Client: The target is holo-[acyl-carrier-protein] synthase from unclassified Candidatus Arthromitus.

Target sequence: MIIGIGCDILEICRVESLLEYKGFLNKYFTDNEIYMFNTQKNKKKYVNKIASNLCVKEAFFKSISSSHKLKNFKFKDVEVLRYEDGRPYLNLLNGLKQLNNNVSITISNERDYVVSFIILEN

Starting minibinder: SKKERKRLRKEAVKVQKRILRRIGVKEKETEEIARKFERKLKKMNVSDLKLALSSVRAVERKLKRMMKRRKGKKGGKHN

Predicted structure:
């Protein structure tokens, strides 16, 4: 059934600030994610996609924080990718692979903010 | 109890809608997101619903702080 829920919100301009730090992308995102960001058509879409992925990762970690399965994982242990139709999905890596759960992801990106809602199911 | 679950579910949906509307999500999209959320909440027991409500309330508080900080910057910047 339901085993976790997590939500987060962030201001998109914060991502613009974080991008000024050269190590930011490699610290938080996988090569697959960075490739996806680099395929965006313009800077606005590039920044929005990064913000969306970061927000989803924060929400995901909150969704599992009430579980005893939290240990020694990093933001790069989760990839947030897109199907061709644009729907988001998670690829869980390393120690997180043991969470073979259905993940329901909702992202809304409007003007200055992105919000995400995560539900984990068995 | 079914009555407590309904109360918690409705409150969590109400908070989610407030968040979406406040950031500028259009009403049609807000209702679609809320319907999907409520469908998932109907599957939850009381304990999980309390967690869901706490989670969306935390996001609403974070949004209010961000908006307050943003207003402070804009108010001091122009005119």
């Amino acid at each position: 059934m339901i085993i976790g829920i997590g939500c987060d919100i962030l201001e998109i301009c914060r991502v613009e600030s974080l991008l000024e730090y050269k190590g930011f992308l490699n610290k938080y995102f996988t090569d697959n994610e960075i490739y996806m960001f680099n395929t965006q058509k313009n800077k606005k879409k590039y920044v929005n996609k990064i913000a969306s992925n970061l927000c989803v990762k924060e929400a995901f970690f909150k969704s599992i924080s009430s579980s005893h399965k939290l240990k020694n994982f990093k933001f790069k242990d989760v990839e947030v990718l897109r199907y061709e139709d644009g729907r988001p999905y998670l690829n869980l890596l390393n120690g997180l692979k043991q969470l073979n759960n259905n993940v329901s992801i909702t992202i809304s990106n409007e003007r200055d903010y992105v919000v995400s809602f995560i539900i984990l199911e068995n | 109890s079914k009555k407590e679950r309904k109360r918690l579910r409705k409150e969590a949906v109400k908070v989610q809608k407030r968040i979406l509307r406040r950031i500028g999500v259009k009403e049609k999209e807000t209702e679609e997101i809320a319907r999907k959320f409520e469908r998932k909440l109907k599957k939850m027991n009381v304990s999980d619903l309390k967690l869901a409500l706490s989670s969306v309330r935390a996001v609403e508080r974070k949004l209010k702080r961000m908006m307050k900080r943003r207003k402070g910057k804009k108010g001091g910047k122009h005119n």

Consultant: Every structure and every effect on binding here comes from computation, not measurement.

Client: What happens with binder Val59 to Thr and Leu63 to Val, both in helix 3?

Consultant: Val59 rests on the target's Cys7, Asp8 and Ile9, and Leu63 on its Ile9 and Tyr113. The predicted effect is strongly negative. Thr59 hydrogen-bonds to the Cys7 backbone but leaves Asp8 and Ile9, while Val63 loses Tyr113. The new bond probably cannot repay the lost nonpolar packing.

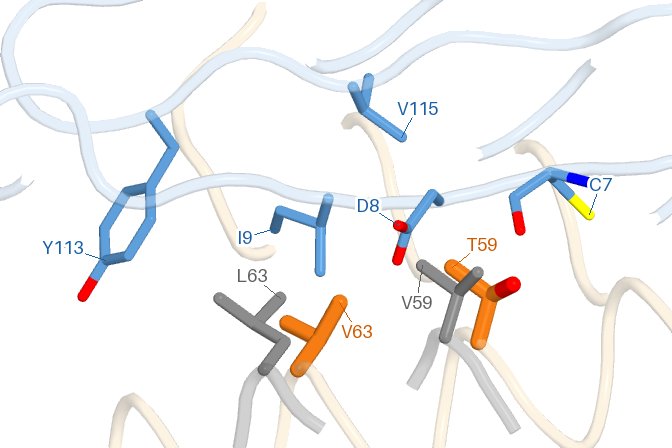
Val59 to Thr and Leu63 to Val near target Cys7, Ile9 and Tyr113, with old side chains gray, new ones orange and target residues blue. In every panel, a dashed line is a polar contact in that particular model; some don't hold up in repeat predictions, and the text doesn't count them.

Client: And Ser55 to Ala with Met67 to Leu, in the same helix?

Consultant: Ser55 grazes the target's Ile5 and Cys7, while Met67 lies against its Tyr113. This is a poorer predicted binder. Ala55 stays peripheral, Leu67 hardly reaches Tyr113, and binder Lys43 loses its salt bridge to target Glu121. Methionine's longer reach may matter, though the changes are not separated.

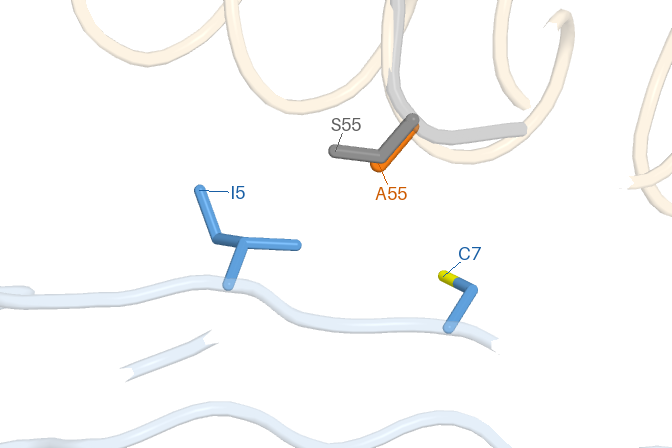
Ser55 to Ala beside target Ile5 and Cys7.

Client: What about Leu20 to Val in helix 1?

Consultant: Leu20 lightly brushes the target's Ser108, Val115 and Phe117. The predicted effect is negative. Val20 settles against Phe117 and binder Ile23 gains target Ser108, so the contacts do not explain the decline. Valine's weaker preference for helices could contribute.

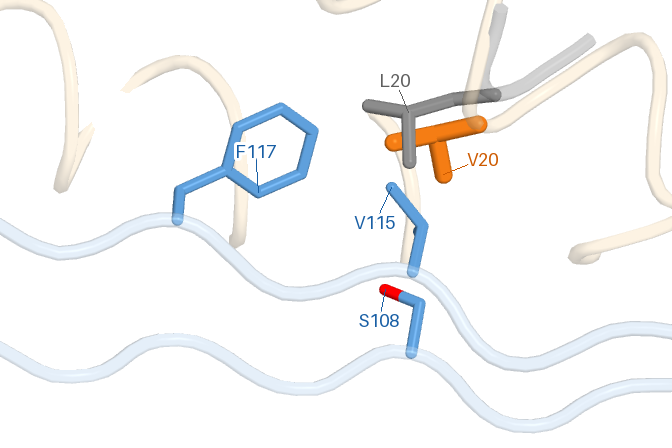
Leu20 to Val with target Ser108, Val115 and Phe117.

Client: How does Glu29 to Lys with Met44 to Phe fare?

Consultant: Glu29, in helix 2, sits near the target's similarly negative Glu110. Met44, in a loop, touches target Ile2 and Ile5. The pair gives a better predicted binder and becomes the current lead. Lys29 has no lasting partner, Phe44 meets Ile2 and Ile119, and binder Val56 gains target Phe117. Relief of charge repulsion, an aromatic ring among isoleucines, or both could be responsible.

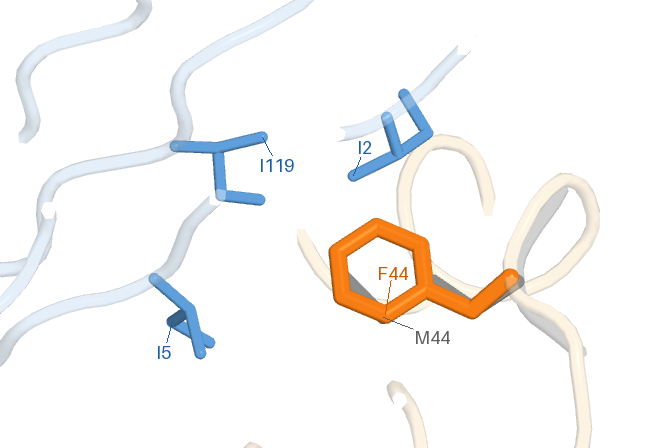
Met44 to Phe among target Ile2, Ile5 and Ile119.

Client: On that lead, what does Leu20 to Tyr do?

Consultant: Leucine has only glancing contact with the target's Ser108, Val115 and Phe117. The variant is a much poorer predicted binder. Tyr20 presses against those residues, but binder Ile23 loses target Val115 and binder Ile33 loses target Thr106. The ring seems to gain its contacts by displacing its neighbors.

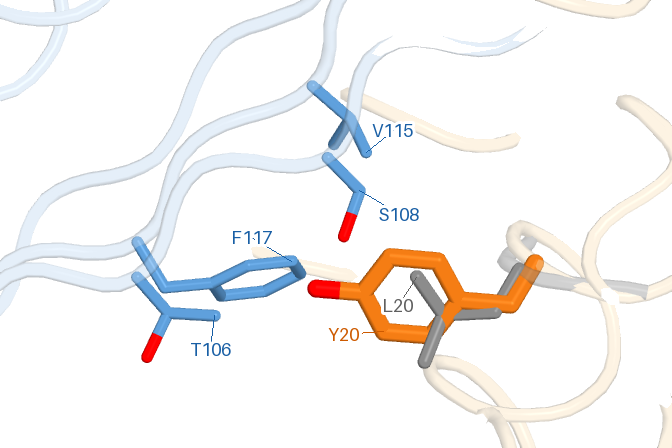
Leu20 to Tyr with target Thr106, Ser108, Val115 and Phe117.

Client: And Gly24 to Leu?

Consultant: Gly24, in the loop after helix 1, skims the target's Glu110. Here the predicted effect is negative. Leu24 reaches target Arg111, while binder Ile23 comes away from Glu110. Glycine may allow a turn that leucine makes less comfortably.

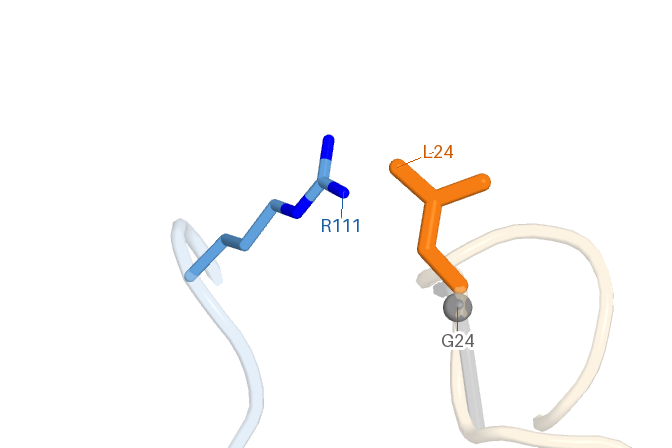
Gly24 to Leu beside target Arg111.

Client: What comes of Arg70 to Tyr in helix 3?

Consultant: Arg70 forms a salt bridge with the target's Glu11 and leans on its Asp112. Tyrosine makes a poorer predicted binder. It only brushes Asp112 and the bridge disappears, suggesting that this acidic patch prefers a positive charge.

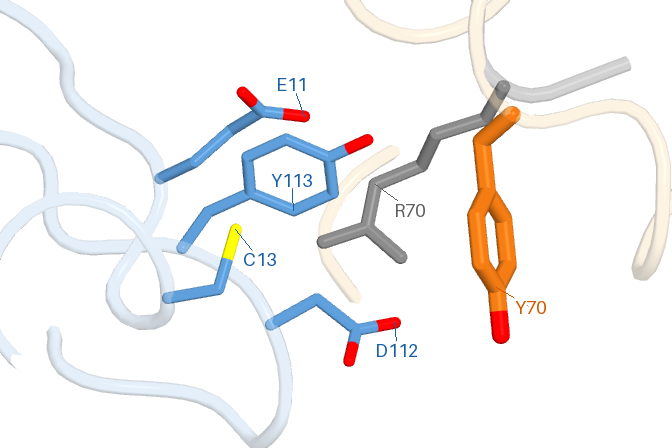
Arg70 to Tyr near target Glu11, Asp112 and Tyr113.

Client: How about Lys43 to Glu with Val56 to Thr?

Consultant: Lys43, in helix 2, pairs with the target's Glu121, and Val56, in helix 3, contacts its Phe117. Together their predicted effect is negative. Glu43 puts a negative charge beside Glu121, and Thr56 gives up Phe117 for a faint touch on target Cys7. Either the repulsion or the lost packing could account for it.

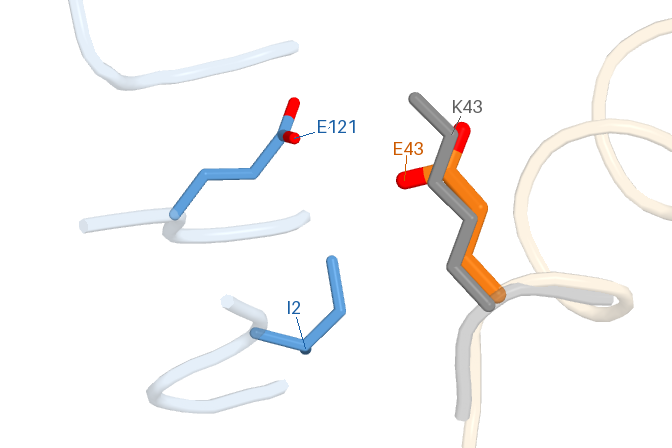
Lys43 to Glu near target Ile2 and Glu121.

Client: What does Ile33 to Gln do in helix 2?

Consultant: Ile33 sits against Thr106 on a target strand. The predicted effect is negative and large. Gln33 keeps that contact and adds a hydrogen bond to target Ser108, so the contacts alone do not explain it. Burying a polar amide may cost more than the bond returns, or isoleucine's shape may matter.

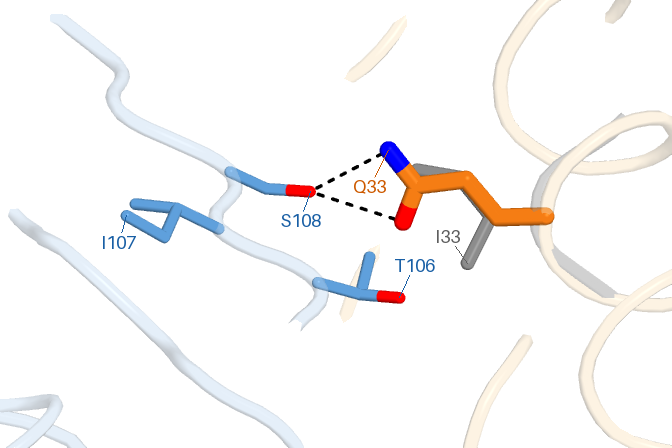
Ile33 to Gln with target Thr106, Ile107 and Ser108.

Client: And Leu20 to Phe together with Phe37 to Val?

Consultant: Leu20 skims the target's Ser108, Val115 and Phe117, while Phe37, in helix 2, covers its Ile5 and Ile119. The result is a far poorer predicted binder. Phe20 lies against Ser108 and Val115, Val37 falls out of contact, and binder Leu51 also loses Ile5. A hollow at position 37 and crowding at 20 are both plausible causes.

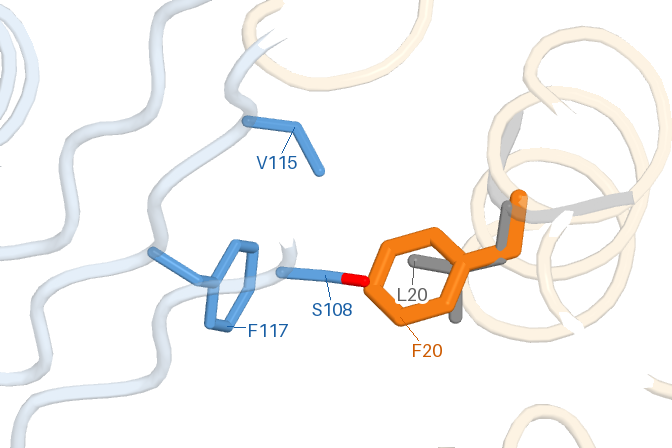
Leu20 to Phe beside target Ser108, Val115 and Phe117.

Client: What about Val25 to Ala?

Consultant: Val25, in the loop before helix 2, touches the target's Glu110. The predicted effect is positive, and this variant becomes the current lead, retaining Lys29 and Phe44. Ala25 still touches Glu110, and binder Lys29 now forms a salt bridge with it. Binder Lys36 also hydrogen-bonds to target Thr106 and the Ile105 backbone. The smaller side chain probably lets helix 2 settle into a more favorable position.

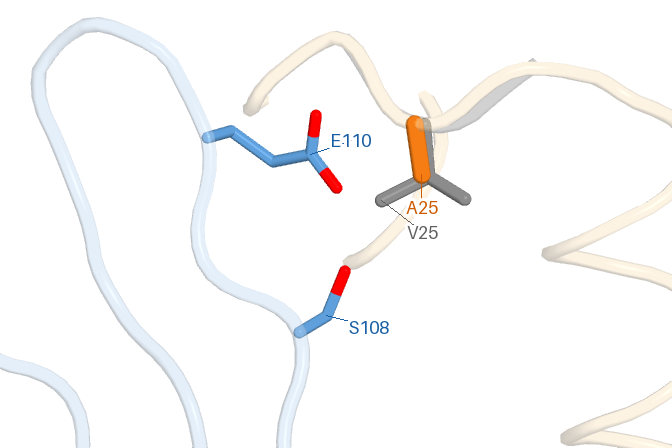
Val25 to Ala near target Ser108 and Glu110.

Client: What happens with His78 to Asn?

Consultant: His78, in the binder's tail, has no persistent contact with the target. The predicted effect is essentially neutral, and the current lead stays. Asn78 finds no partner either, which probably explains the indifference.

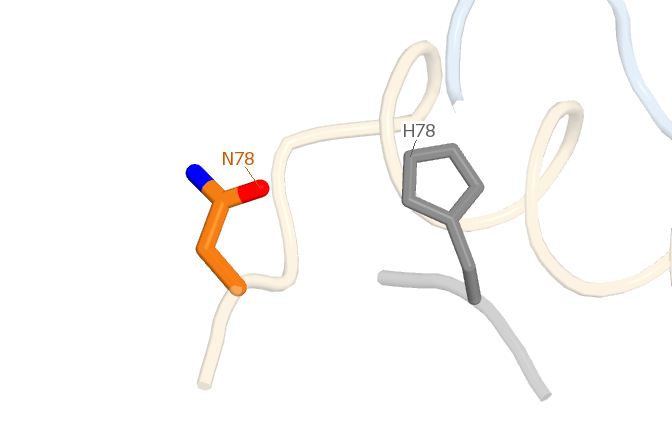
His78 to Asn, with the old binder overlaid on the new pose and no target residue near enough to draw.

Client: And Ile33 to Leu with Phe44 to Leu?

Consultant: Ile33 meets the target's Thr106, and Phe44 now spans its Ile2, Ile5 and Ile119. This combination is a poorer predicted binder. Leu33 keeps Thr106, but Leu44 trades its partners for target Ile3, and binder Phe37 loses Ile5. The hydrophobic cluster appears to loosen, although the altered shape at 33 may share the blame.

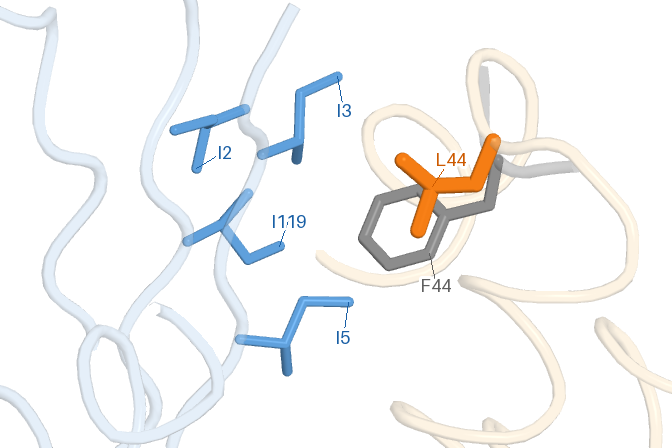
Phe44 to Leu among target Ile2, Ile3, Ile5 and Ile119.

Client: How does Met66 to Arg with His78 to Trp turn out?

Consultant: Met66, in helix 3, lies across the target's Ile9 and Tyr113, while His78 is free. The predicted effect is negative. Arg66 keeps Tyr113 but loses Ile9, and Trp78 reaches target Glu11 and Arg14. The binder's Lys62 also comes near the target's own Lys62. Contacts from a presumably mobile tail may not offset that repulsion and the lost packing.

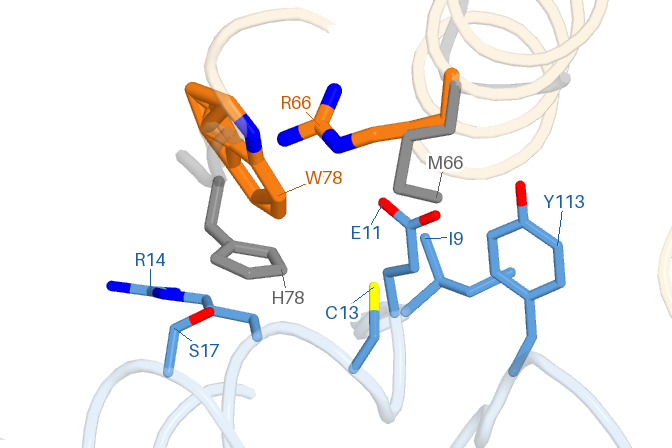
Met66 to Arg and His78 to Trp near target Ile9, Glu11, Arg14 and Tyr113.

Client: What about Leu20 to Gln with Val56 to Ile?

Consultant: Leu20 brushes the target's Ser108, Val115 and Phe117, and Val56 rests on that same Phe117. The predicted effect is strongly negative. Gln20 hydrogen-bonds to Ser108, Ile56 only grazes target Cys7 and Phe117, and binder Lys36 loses its hydrogen bonds. Neither change is isolated, but smaller, aromatic and polar replacements at 20 all appear in poorer variants, suggesting that leucine's particular shape fits.

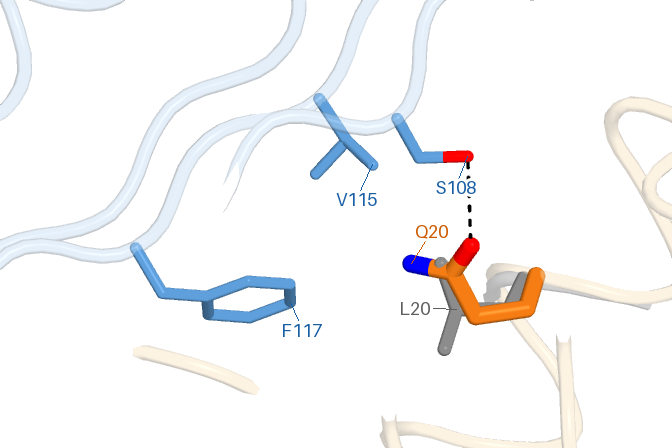
Leu20 to Gln with target Ser108, Val115 and Phe117.

Client: And Ile33 to Gly with Lys36 to His?

Consultant: Both helix 2 residues contact the target's Thr106, and Lys36 also bonds to its Ile105 backbone. They yield a much poorer predicted binder. Gly33 loses contact, His36 scarcely reaches Thr106, and binder Phe37 leaves target Ile5. The helix likely loses its hold on this strand, and glycine may also destabilize it.

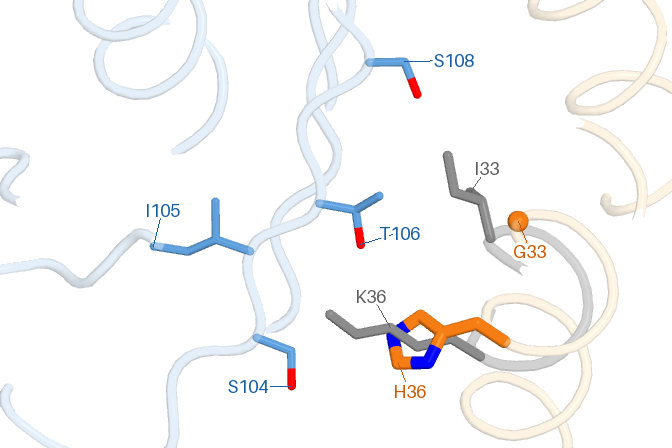
Ile33 to Gly and Lys36 to His near target Ile105, Thr106 and Ser108.

Client: What does Ser55 to Trp do?

Consultant: Ser55 makes only light contact with the target's Ile5 and Cys7. Predicted binding is about unchanged, so the current lead stands. Trp55 hydrogen-bonds to the Ile5 backbone and lies against target Ile5, Gly6 and Lys62, but binder Val56 loses target Phe117. The gains and the loss may cancel.

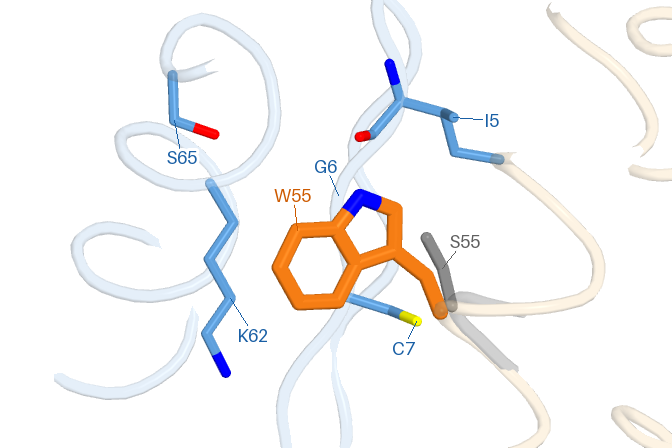
Ser55 to Trp among target Ile5, Gly6, Cys7 and Lys62.

Client: Which design is best overall?

Consultant: The one carrying Val25 to Ala, Glu29 to Lys and Met44 to Phe. It is a far better predicted binder than the starting design, and its interface is modelled with confidence.

Final sequence: SKKERKRLRKEAVKVQKRILRRIGAKEKKTEEIARKFERKLKKFNVSDLKLALSSVRAVERKLKRMMKRRKGKKGGKHN

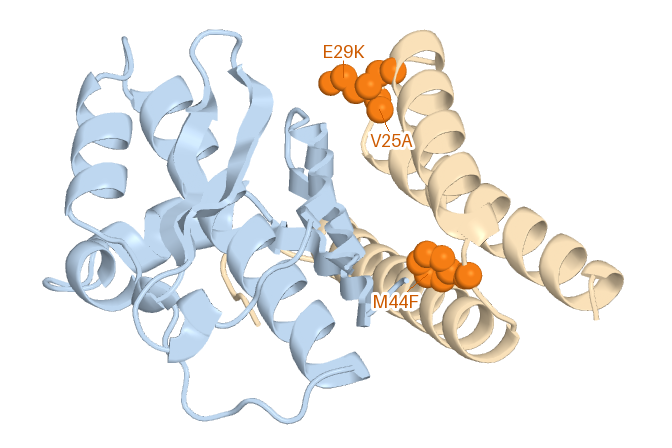
The final complex, with the target pale blue, the binder pale orange and side chains that differ from the start as orange spheres.

Client: So what does this target want from a binder?

Consultant: The predictions favor well-fitted nonpolar side chains across its strands. That means aromatic binder residues at 37 and 44 over target Ile2, Ile5 and Ile119, and binder Val56 against target Phe117. Binder Val59, Leu63, Met66 and Met67 cover the stretch around target Ile9 and Tyr113. Much of this evidence comes from paired changes, so individual contributions are uncertain. Single changes support keeping Leu20 near target Phe117 and Ile33 on target Thr106.

Around that core, they favor positive binder residues facing target acids: Lys29 at Glu110, Lys40 and Lys43 near Glu121, Lys62 at Asp8, and Arg70 at Glu11 and Asp112. Binder Lys36 supplies hydrogen bonds to target Ile105 and Thr106. The loop after helix 1 does best with small residues, Gly24 and Ala25, while position 55 tolerates tryptophan and 78 tolerates asparagine without gain.

They disfavor acids facing acids, rings at position 20, and trading nonpolar packing for a hydrogen bond. Extra contacts are no assurance of better predicted binding, especially when neighboring residues lose theirs.